Notes on a minibinder for the Veg protein

A tyrosine in a loop is the landmark of this site on the Veg protein from Lactobacillales, with a proline and a serine beside it and strands and short helices nearby. I followed a 91-residue helical minibinder against this surface. All structures and binding effects here were inferred by computation, and none was observed in an experiment.

Target sequence: MASNIRAIKQVLDQYLGKTLKVTAELGRNRVRESNGVLCETYPSVFIIELGNESSIDRISYSYTDILTKEIVLSYEDEELSF

Starting binder: MSEDDRIDAVMRLLEAQLDGDREEFNKLFMALFPGADLNQDDAMVEFFEAANDAIERAFQTGDRDRARRKLRLIVRRYRDEIIAFLRRRRQ

A model of the two together, with the target as the first chain:
């Protein structure tokens, strides 16, 4: 039986190289939004690159952050379904 | 950093994932696996998939103590493979 993480990774594999909006829960109904390129989809982690050619930050996120809804991903203003 | 220290850090990484501590997770992941292609090592894929199953079960049942115990066993089972992987990336 495939895990929920496996299903999330399978969807995200289709978005490699695309710019995604990452909406991160900060608590107390606050969120942080960031835009970055989905560069890697590893077995438990995906990597978003923020910034431009002169300053690029790589941030790792766990697929469990999507399972718990601590992180919501959007492509072209539509939330991704998992 | 000793081999034991690296294995302890991997365990802390999994605990951060279990606890939803995103900042600690990112810090540990980037320190442990900078630039590493985890998809190209079958044992590392197997390791993370086993860890994923334990963590998903913890979210389903609420039993994080059992998940931590299972994660310790998984980390010990894959210890040699983890160490070998980390050495190849540090050359």
């Amino acid at each position: 039986m495939a895990s929920n993480i496996r299903a999330i990774k399978q969807v995200l594999d289709q978005y490699l190289g695309k710019t995604l909006k990452v909406t991160a829960e900060l608590g107390r109904n606050r969120v942080r939004e960031s835009n970055g390129v989905l560069c890697e989809t590893y077995p438990s982690v995906f990597i978003i690159e923020l910034g431009n050619e002169s300053s690029i930050d790589r941030i790792s996120y766990s697929y469990t952050d999507i399972l718990t809804k601590e992180i919501v991903l959007s492509y072209e203003d539509e939330e991704l379904s998992f | 950093m000793s081999e034991d220290d690296r294995i302890d850090a991997v365990m802390r990484l999994l605990e951060a994932q279990l606890d939803g501590d995103r900042e600690e997770f990112n810090k540990l992941f980037m320190a442990l696996f900078p630039g590493a292609d985890l998809n190209q090592d079958d044992a590392m894929v197997e390791f993370f998939e086993a860890a994923n199953d334990a963590i998903e079960r913890a979210f389903q049942t609420g039993d994080r103590d059992r998940a931590r115990r299972k994660l310790r066993l998984i980390v010990r089972r894959y210890r040699d493979e983890i160490i070998a992987f980390l050495r190849r990336r540090r050359q």

Each round made a swap in the template, meaning the best design so far, and was judged against it.

Round 1 was Val45Met, in the binder's third helix, and I'd call it a predicted loser for binding the target. The valine rested against the target's Pro43, and so did the methionine. The contacts did not explain the drop, though a longer, more flexible chain may have paid more to hold the same position.

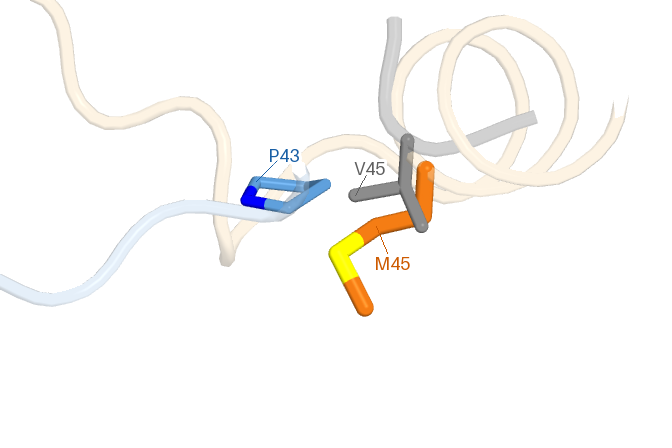
Val45Met beside the target's Pro43, with the old side chain in gray, the new one in orange and target residues in blue. Dashes in these pictures mark polar contacts in a single prediction; only those that persist from model to model count as bonds in the text.

Round 2 placed Asn52Thr in the same helix, where it seemed unfavorable to modelled binding. Both residues touched the target's Ile5 and Ser44, but only asparagine hydrogen-bonded to the backbone of Pro43. Threonine's hydroxyl probably could not reach as far as the amide. Elsewhere, binder Asn26 gained contact with target Ile59, while binder Gln17 and Glu56 lost their packing against target Thr64 and Asn4, respectively.

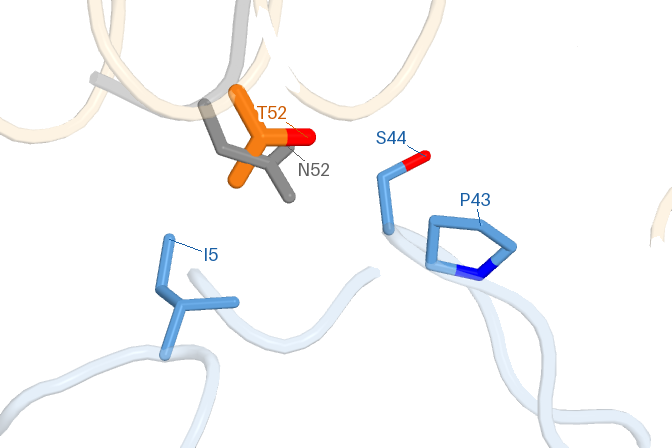
Asn52Thr with the target's Ile5, Pro43 and Ser44.

Round 3 tried Asn39Trp, in the loop between the binder's second and third helices. The model suggested that it severely hindered recognition of the target. Asparagine had hydrogen-bonded to the backbone of the target's Thr41 while lying against Tyr42. With tryptophan, the complex could not be modelled reliably, so there were no new contacts to read.

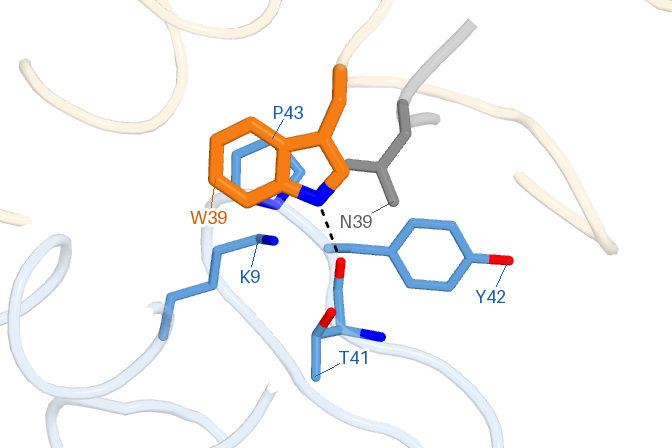
Asn39Trp with the target's Lys9, Thr41, Tyr42 and Pro43.

Round 4 tried Asn39Tyr, and under it predicted affinity for the target went down sharply. Again, no dependable binding arrangement emerged. I inferred that a large ring, even one with a hydroxyl, was a poor substitute for a compact amide so close to the target's backbone.

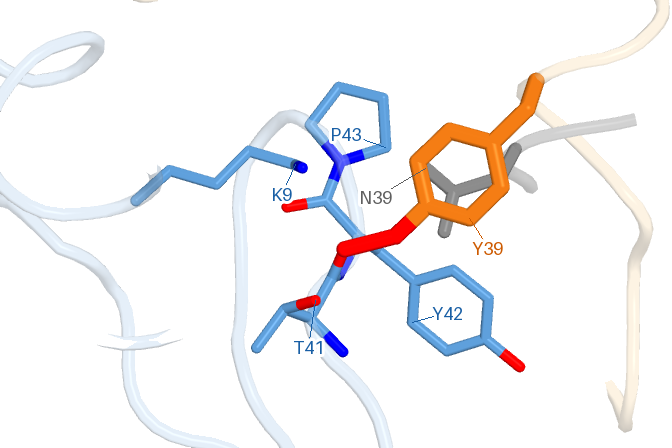
Asn39Tyr with the target's Lys9, Thr41, Tyr42 and Pro43.

Round 5 was Phe29Gln, in the binder's second helix, and I'd call it a loser for computed binding. The phenyl ring had lain across the target's Tyr42, Val45 and Ser60, whereas glutamine reached only Val45. Binder Asn26 also lost its hydrogen bond to the backbone of target Ser60, and binder Met30 left target Arg58. A flexible polar chain was probably a poor cover for this largely nonpolar patch.

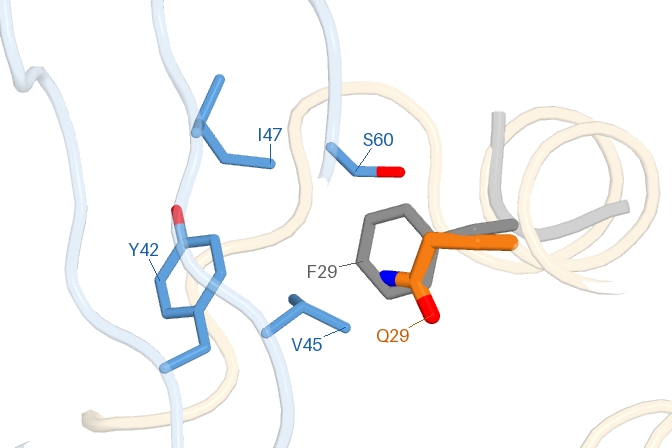
Phe29Gln with the target's Tyr42, Val45, Ile47 and Ser60.

Round 6 put Phe59Val in the third helix, and it appeared favorable to predicted binding. Phenylalanine had touched the target's Thr64 and Thr68, and valine kept only Thr68. Meanwhile, binder Gln17 went from simply leaning on Thr64 to hydrogen-bonding with it. The smaller side chain may have let the binder settle more comfortably against this target helix. The design with Val59 became the template.

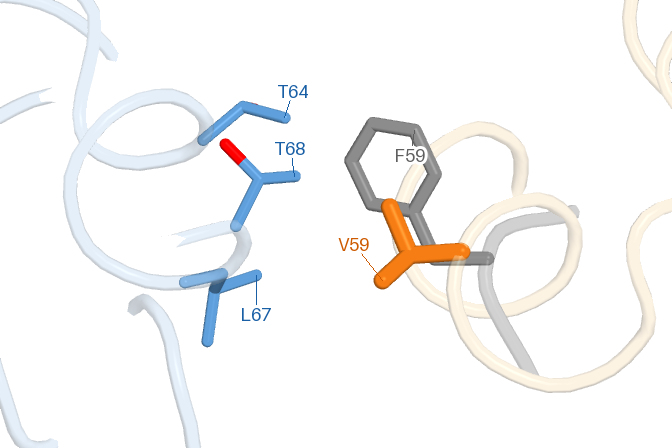
Phe59Val with the target's Thr64, Leu67 and Thr68.

Round 7 tested Phe29Trp, which the model suggested hindered recognition of the target. In the current template, binder Phe29 reached the target's Ile47 as well as Tyr42, Val45 and Ser60. Tryptophan kept the others but missed Ile47. Its wider double ring may have fitted the patch less well, despite offering more nonpolar surface.

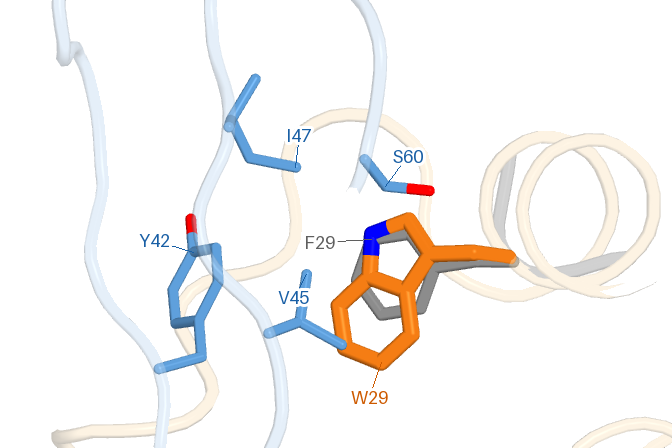
Phe29Trp with the target's Tyr42, Val45, Ile47 and Ser60.

Round 8 made Glu56Trp in the third helix, and under it expected affinity fell steeply. Glutamate had nestled against the target's Asn4, Ile5 and Leu67 and hydrogen-bonded to the backbone of Ile5. The tryptophan design gave no trustworthy placement on the target. Ile5 begins a helix, where exposed backbone NH groups welcome a carboxylate, and an indole cannot play that part.

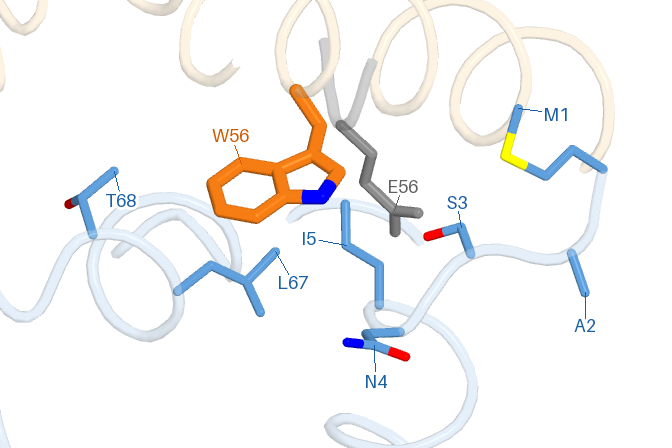
Glu56Trp with target residues including Asn4, Ile5, Leu67 and Thr68.

Round 9 was Leu38Gln, in the binder's loop, and I'd count it a predicted loser for binding. Leucine had touched only the target's Tyr42. Glutamine kept that contact, added Pro43, and hydrogen-bonded to both the backbone and the side chain of Ser44. Farther away, however, binder Arg22 lost its hydrogen bond to the backbone of target Glu25, binder Phe29 left target Ile47, and binder Met30 left target Arg58. The local gains apparently came at the expense of the second helix's fit.

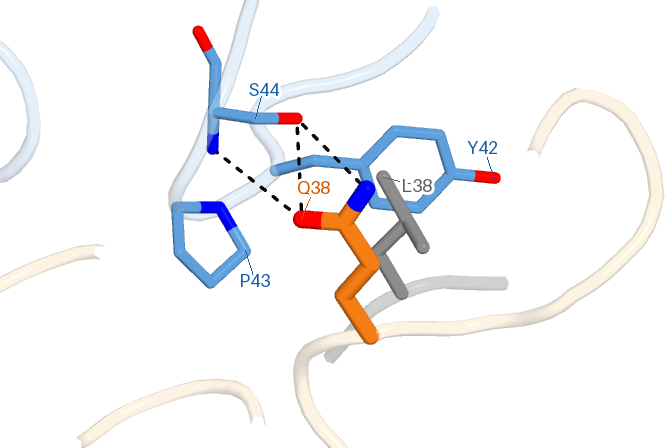
Leu38Gln with the target's Tyr42, Pro43 and Ser44.

Round 10 introduced Gln17Met in the first helix, and it seemed favorable to modelled binding. Glutamine had hydrogen-bonded to the target's Ser62 and Thr64. Methionine gave up those bonds and lay against Ser44, while binder Phe25 gained contact with target Ser60 and Tyr61. Hydrogen bonds must repay the cost of shedding water, and these may have been worth less than the closer packing. Met17 joined Val59 in the template.

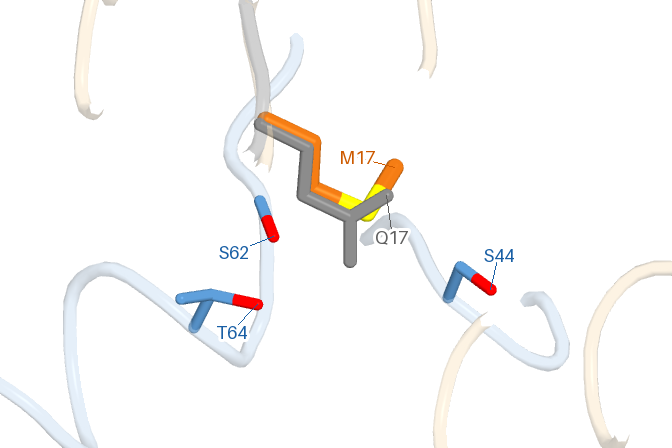
Gln17Met with the target's Ser44, Ser62 and Thr64.

Round 11 tried Ala54Val in the third helix, and the model suggested that it had no real effect on recognition. Neither residue made lasting contact with the target, so the extra bulk presumably changed little at the interface. The template kept alanine.

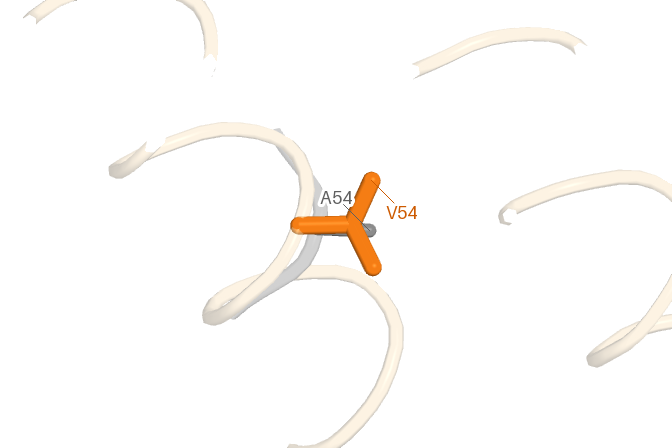
Ala54Val, with no target residue near enough to draw.

Round 12 tried Phe29Tyr, under which predicted affinity held about steady. Tyrosine retained the target's Val45 and Ser60 but lost Tyr42 and Ile47, and binder Phe48 slipped off target Pro43. Since these losses cost little, the missing Ile47 contact alone was unlikely to explain the tryptophan result. Keeping a single six-membered ring may have mattered more. Phe29 stayed.

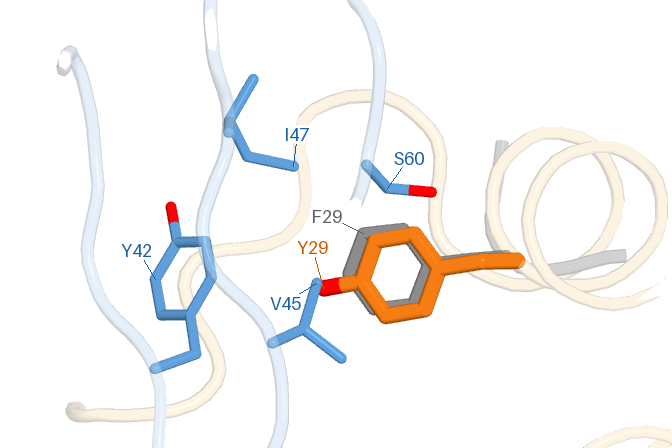
Phe29Tyr with the target's Tyr42, Val45, Ile47 and Ser60.

Round 13 was Phe25Arg, in the second helix, and I'd call it neutral for computed binding. Phenylalanine had covered the target's Val45, Ser60, Tyr61 and Ser62. Arginine stayed against Tyr61 and Ser62, hydrogen-bonded to the backbone of Ser60 and formed a salt bridge with Asp65. It gave up target Val45, and binder Phe29 lost touch with target Ser60. The polar gains seemed roughly to balance the lost packing, and the swap was not kept.

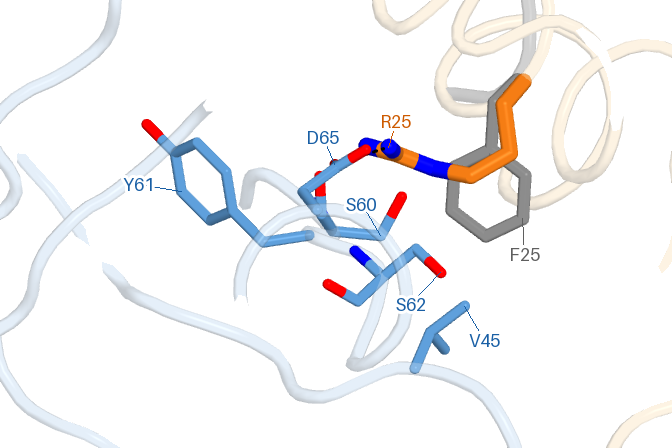
Phe25Arg with the target's Val45, Ser60, Tyr61, Ser62 and Asp65.

Round 14 placed Phe25Gln in the template, where it looked favorable to predicted binding. The ring's packing gave way to hydrogen bonds with the target's Ser60 and the backbone of Ser62. This serine-rich strand evidently did not need an aromatic partner here. An amide can both donate and accept hydrogen bonds, and it may have suited the strand better than arginine's longer, charged chain. Gln25 was carried forward with Met17 and Val59.

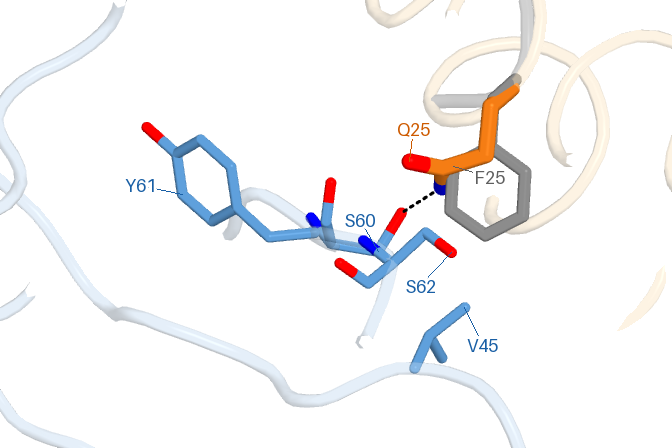
Phe25Gln with the target's Val45, Ser60, Tyr61 and Ser62.

Round 15 revisited Phe29Tyr, now beside Gln25, and the model suggested that recognition was essentially unaffected. Tyrosine again held the target's Val45 and Ser60 while losing Tyr42 and Ile47. This time binder Asn52 also lost its packing against target Ser44. The hydroxyl appeared tolerated in both settings but found no hydrogen bond to the target, so Phe29 remained.

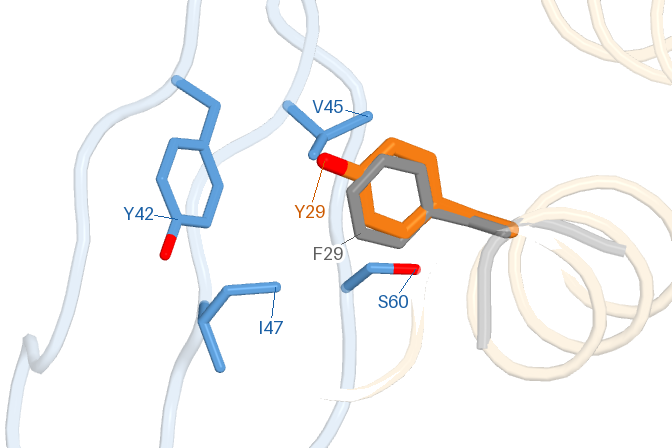
Phe29Tyr with the target's Tyr42, Val45, Ile47 and Ser60.

Round 16 made Glu56Ala, and under it modelled affinity dropped a long way. Alanine touched only the target's Met1, losing glutamate's contacts with Asn4 and Ile5 and its hydrogen bond to the Ile5 backbone. Other parts of the interface shifted too. Binder Met17 left target Ser44, and binder Gln25 moved its backbone hydrogen bond from target Ser62 to Ser60. Binder Arg22 gained target Tyr61 and turned its packing against Asp65 into a salt bridge. With small and large replacements both predicted to be so costly, the likeliest common cause was the loss of the carboxylate capping the target's helix.

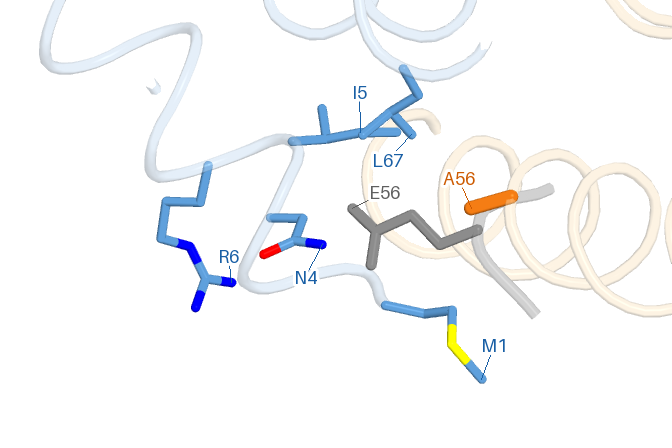
Glu56Ala with the target's Met1, Asn4, Ile5, Arg6 and Leu67.

Round 17 was Ala31Gly, in the second helix, and I'd call it neutral for predicted binding. Neither residue engaged the target consistently. Glycine tends to loosen a helix, but no such cost was evident here. The template was unchanged.

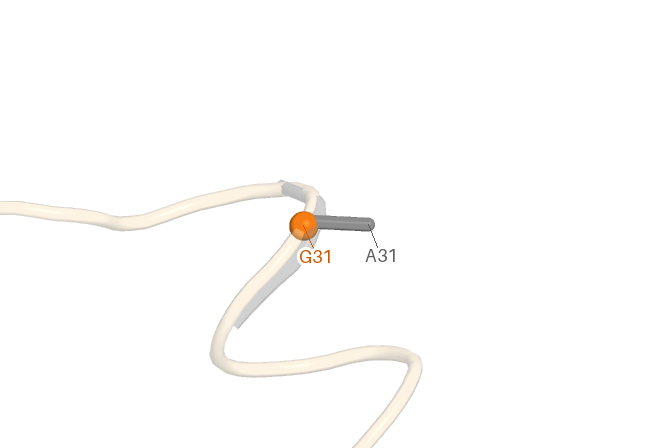
Ala31Gly, with no target residue close enough to show.

Round 18 put Lys27Arg in the same helix, where it seemed inconsequential for computed binding. The swap preserved the positive charge at a position that had no persistent target contact either before or after. Lysine was retained.

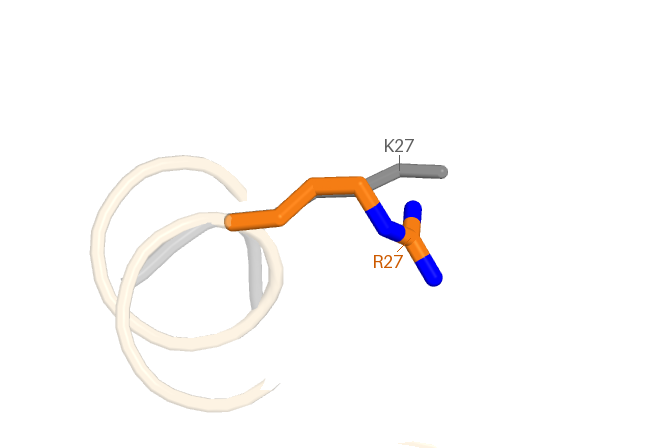
Lys27Arg, with no target residue in drawing range.

The best design overall was the one from round 14, carrying Gln17Met + Phe25Gln + Phe59Val. It was predicted to bind far better than the starting design, and its interface was modelled with confidence.

Final binder: MSEDDRIDAVMRLLEAMLDGDREEQNKLFMALFPGADLNQDDAMVEFFEAANDAIERAVQTGDRDRARRKLRLIVRRYRDEIIAFLRRRRQ

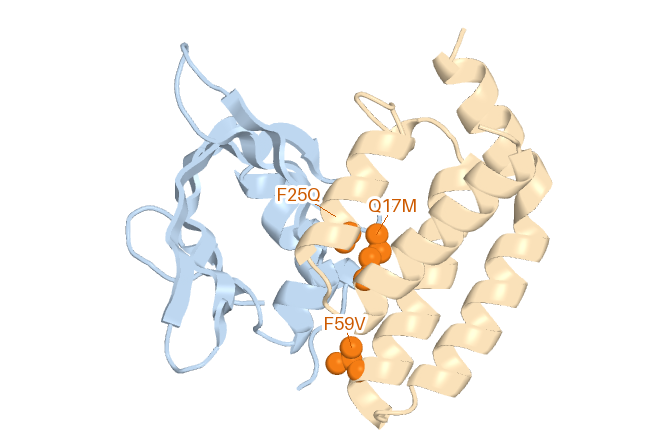
The whole final complex, with the target in pale blue, the binder in pale orange and the side chains that differ from the start as orange spheres.

For this target, the predictions favor a binder that meets exposed backbone with well-placed polar groups. Binder Glu56 at the target's Ile5 and binder Asn39 at its Thr41 were the most sensitive positions tried, followed by binder Asn52 at target Pro43. Along the target's strand, they favor glutamine at binder position 25, facing Ser60 and Ser62. Binder Asn26 also bonded to target Ser60, and binder Arg22 and Glu49 formed salt bridges with target Glu70 and Arg6, respectively, though none of these was tested by a swap.

For packing, the predictions favor side chains of fitting size. That means phenylalanine or tyrosine at binder position 29 over the target's Val45 and Ser60, leucine at 38 against Tyr42, valine at 45 against Pro43, methionine at 17 against Ser44, and valine at 59 against Thr68. They argue against large aromatics at binder positions 39 and 56, alanine at 56, tryptophan or glutamine at 29, and new hydrogen bonds that come with a poorer fit elsewhere. Modest swaps away from the interface, at binder positions 27, 31 and 54, offered no predicted gain.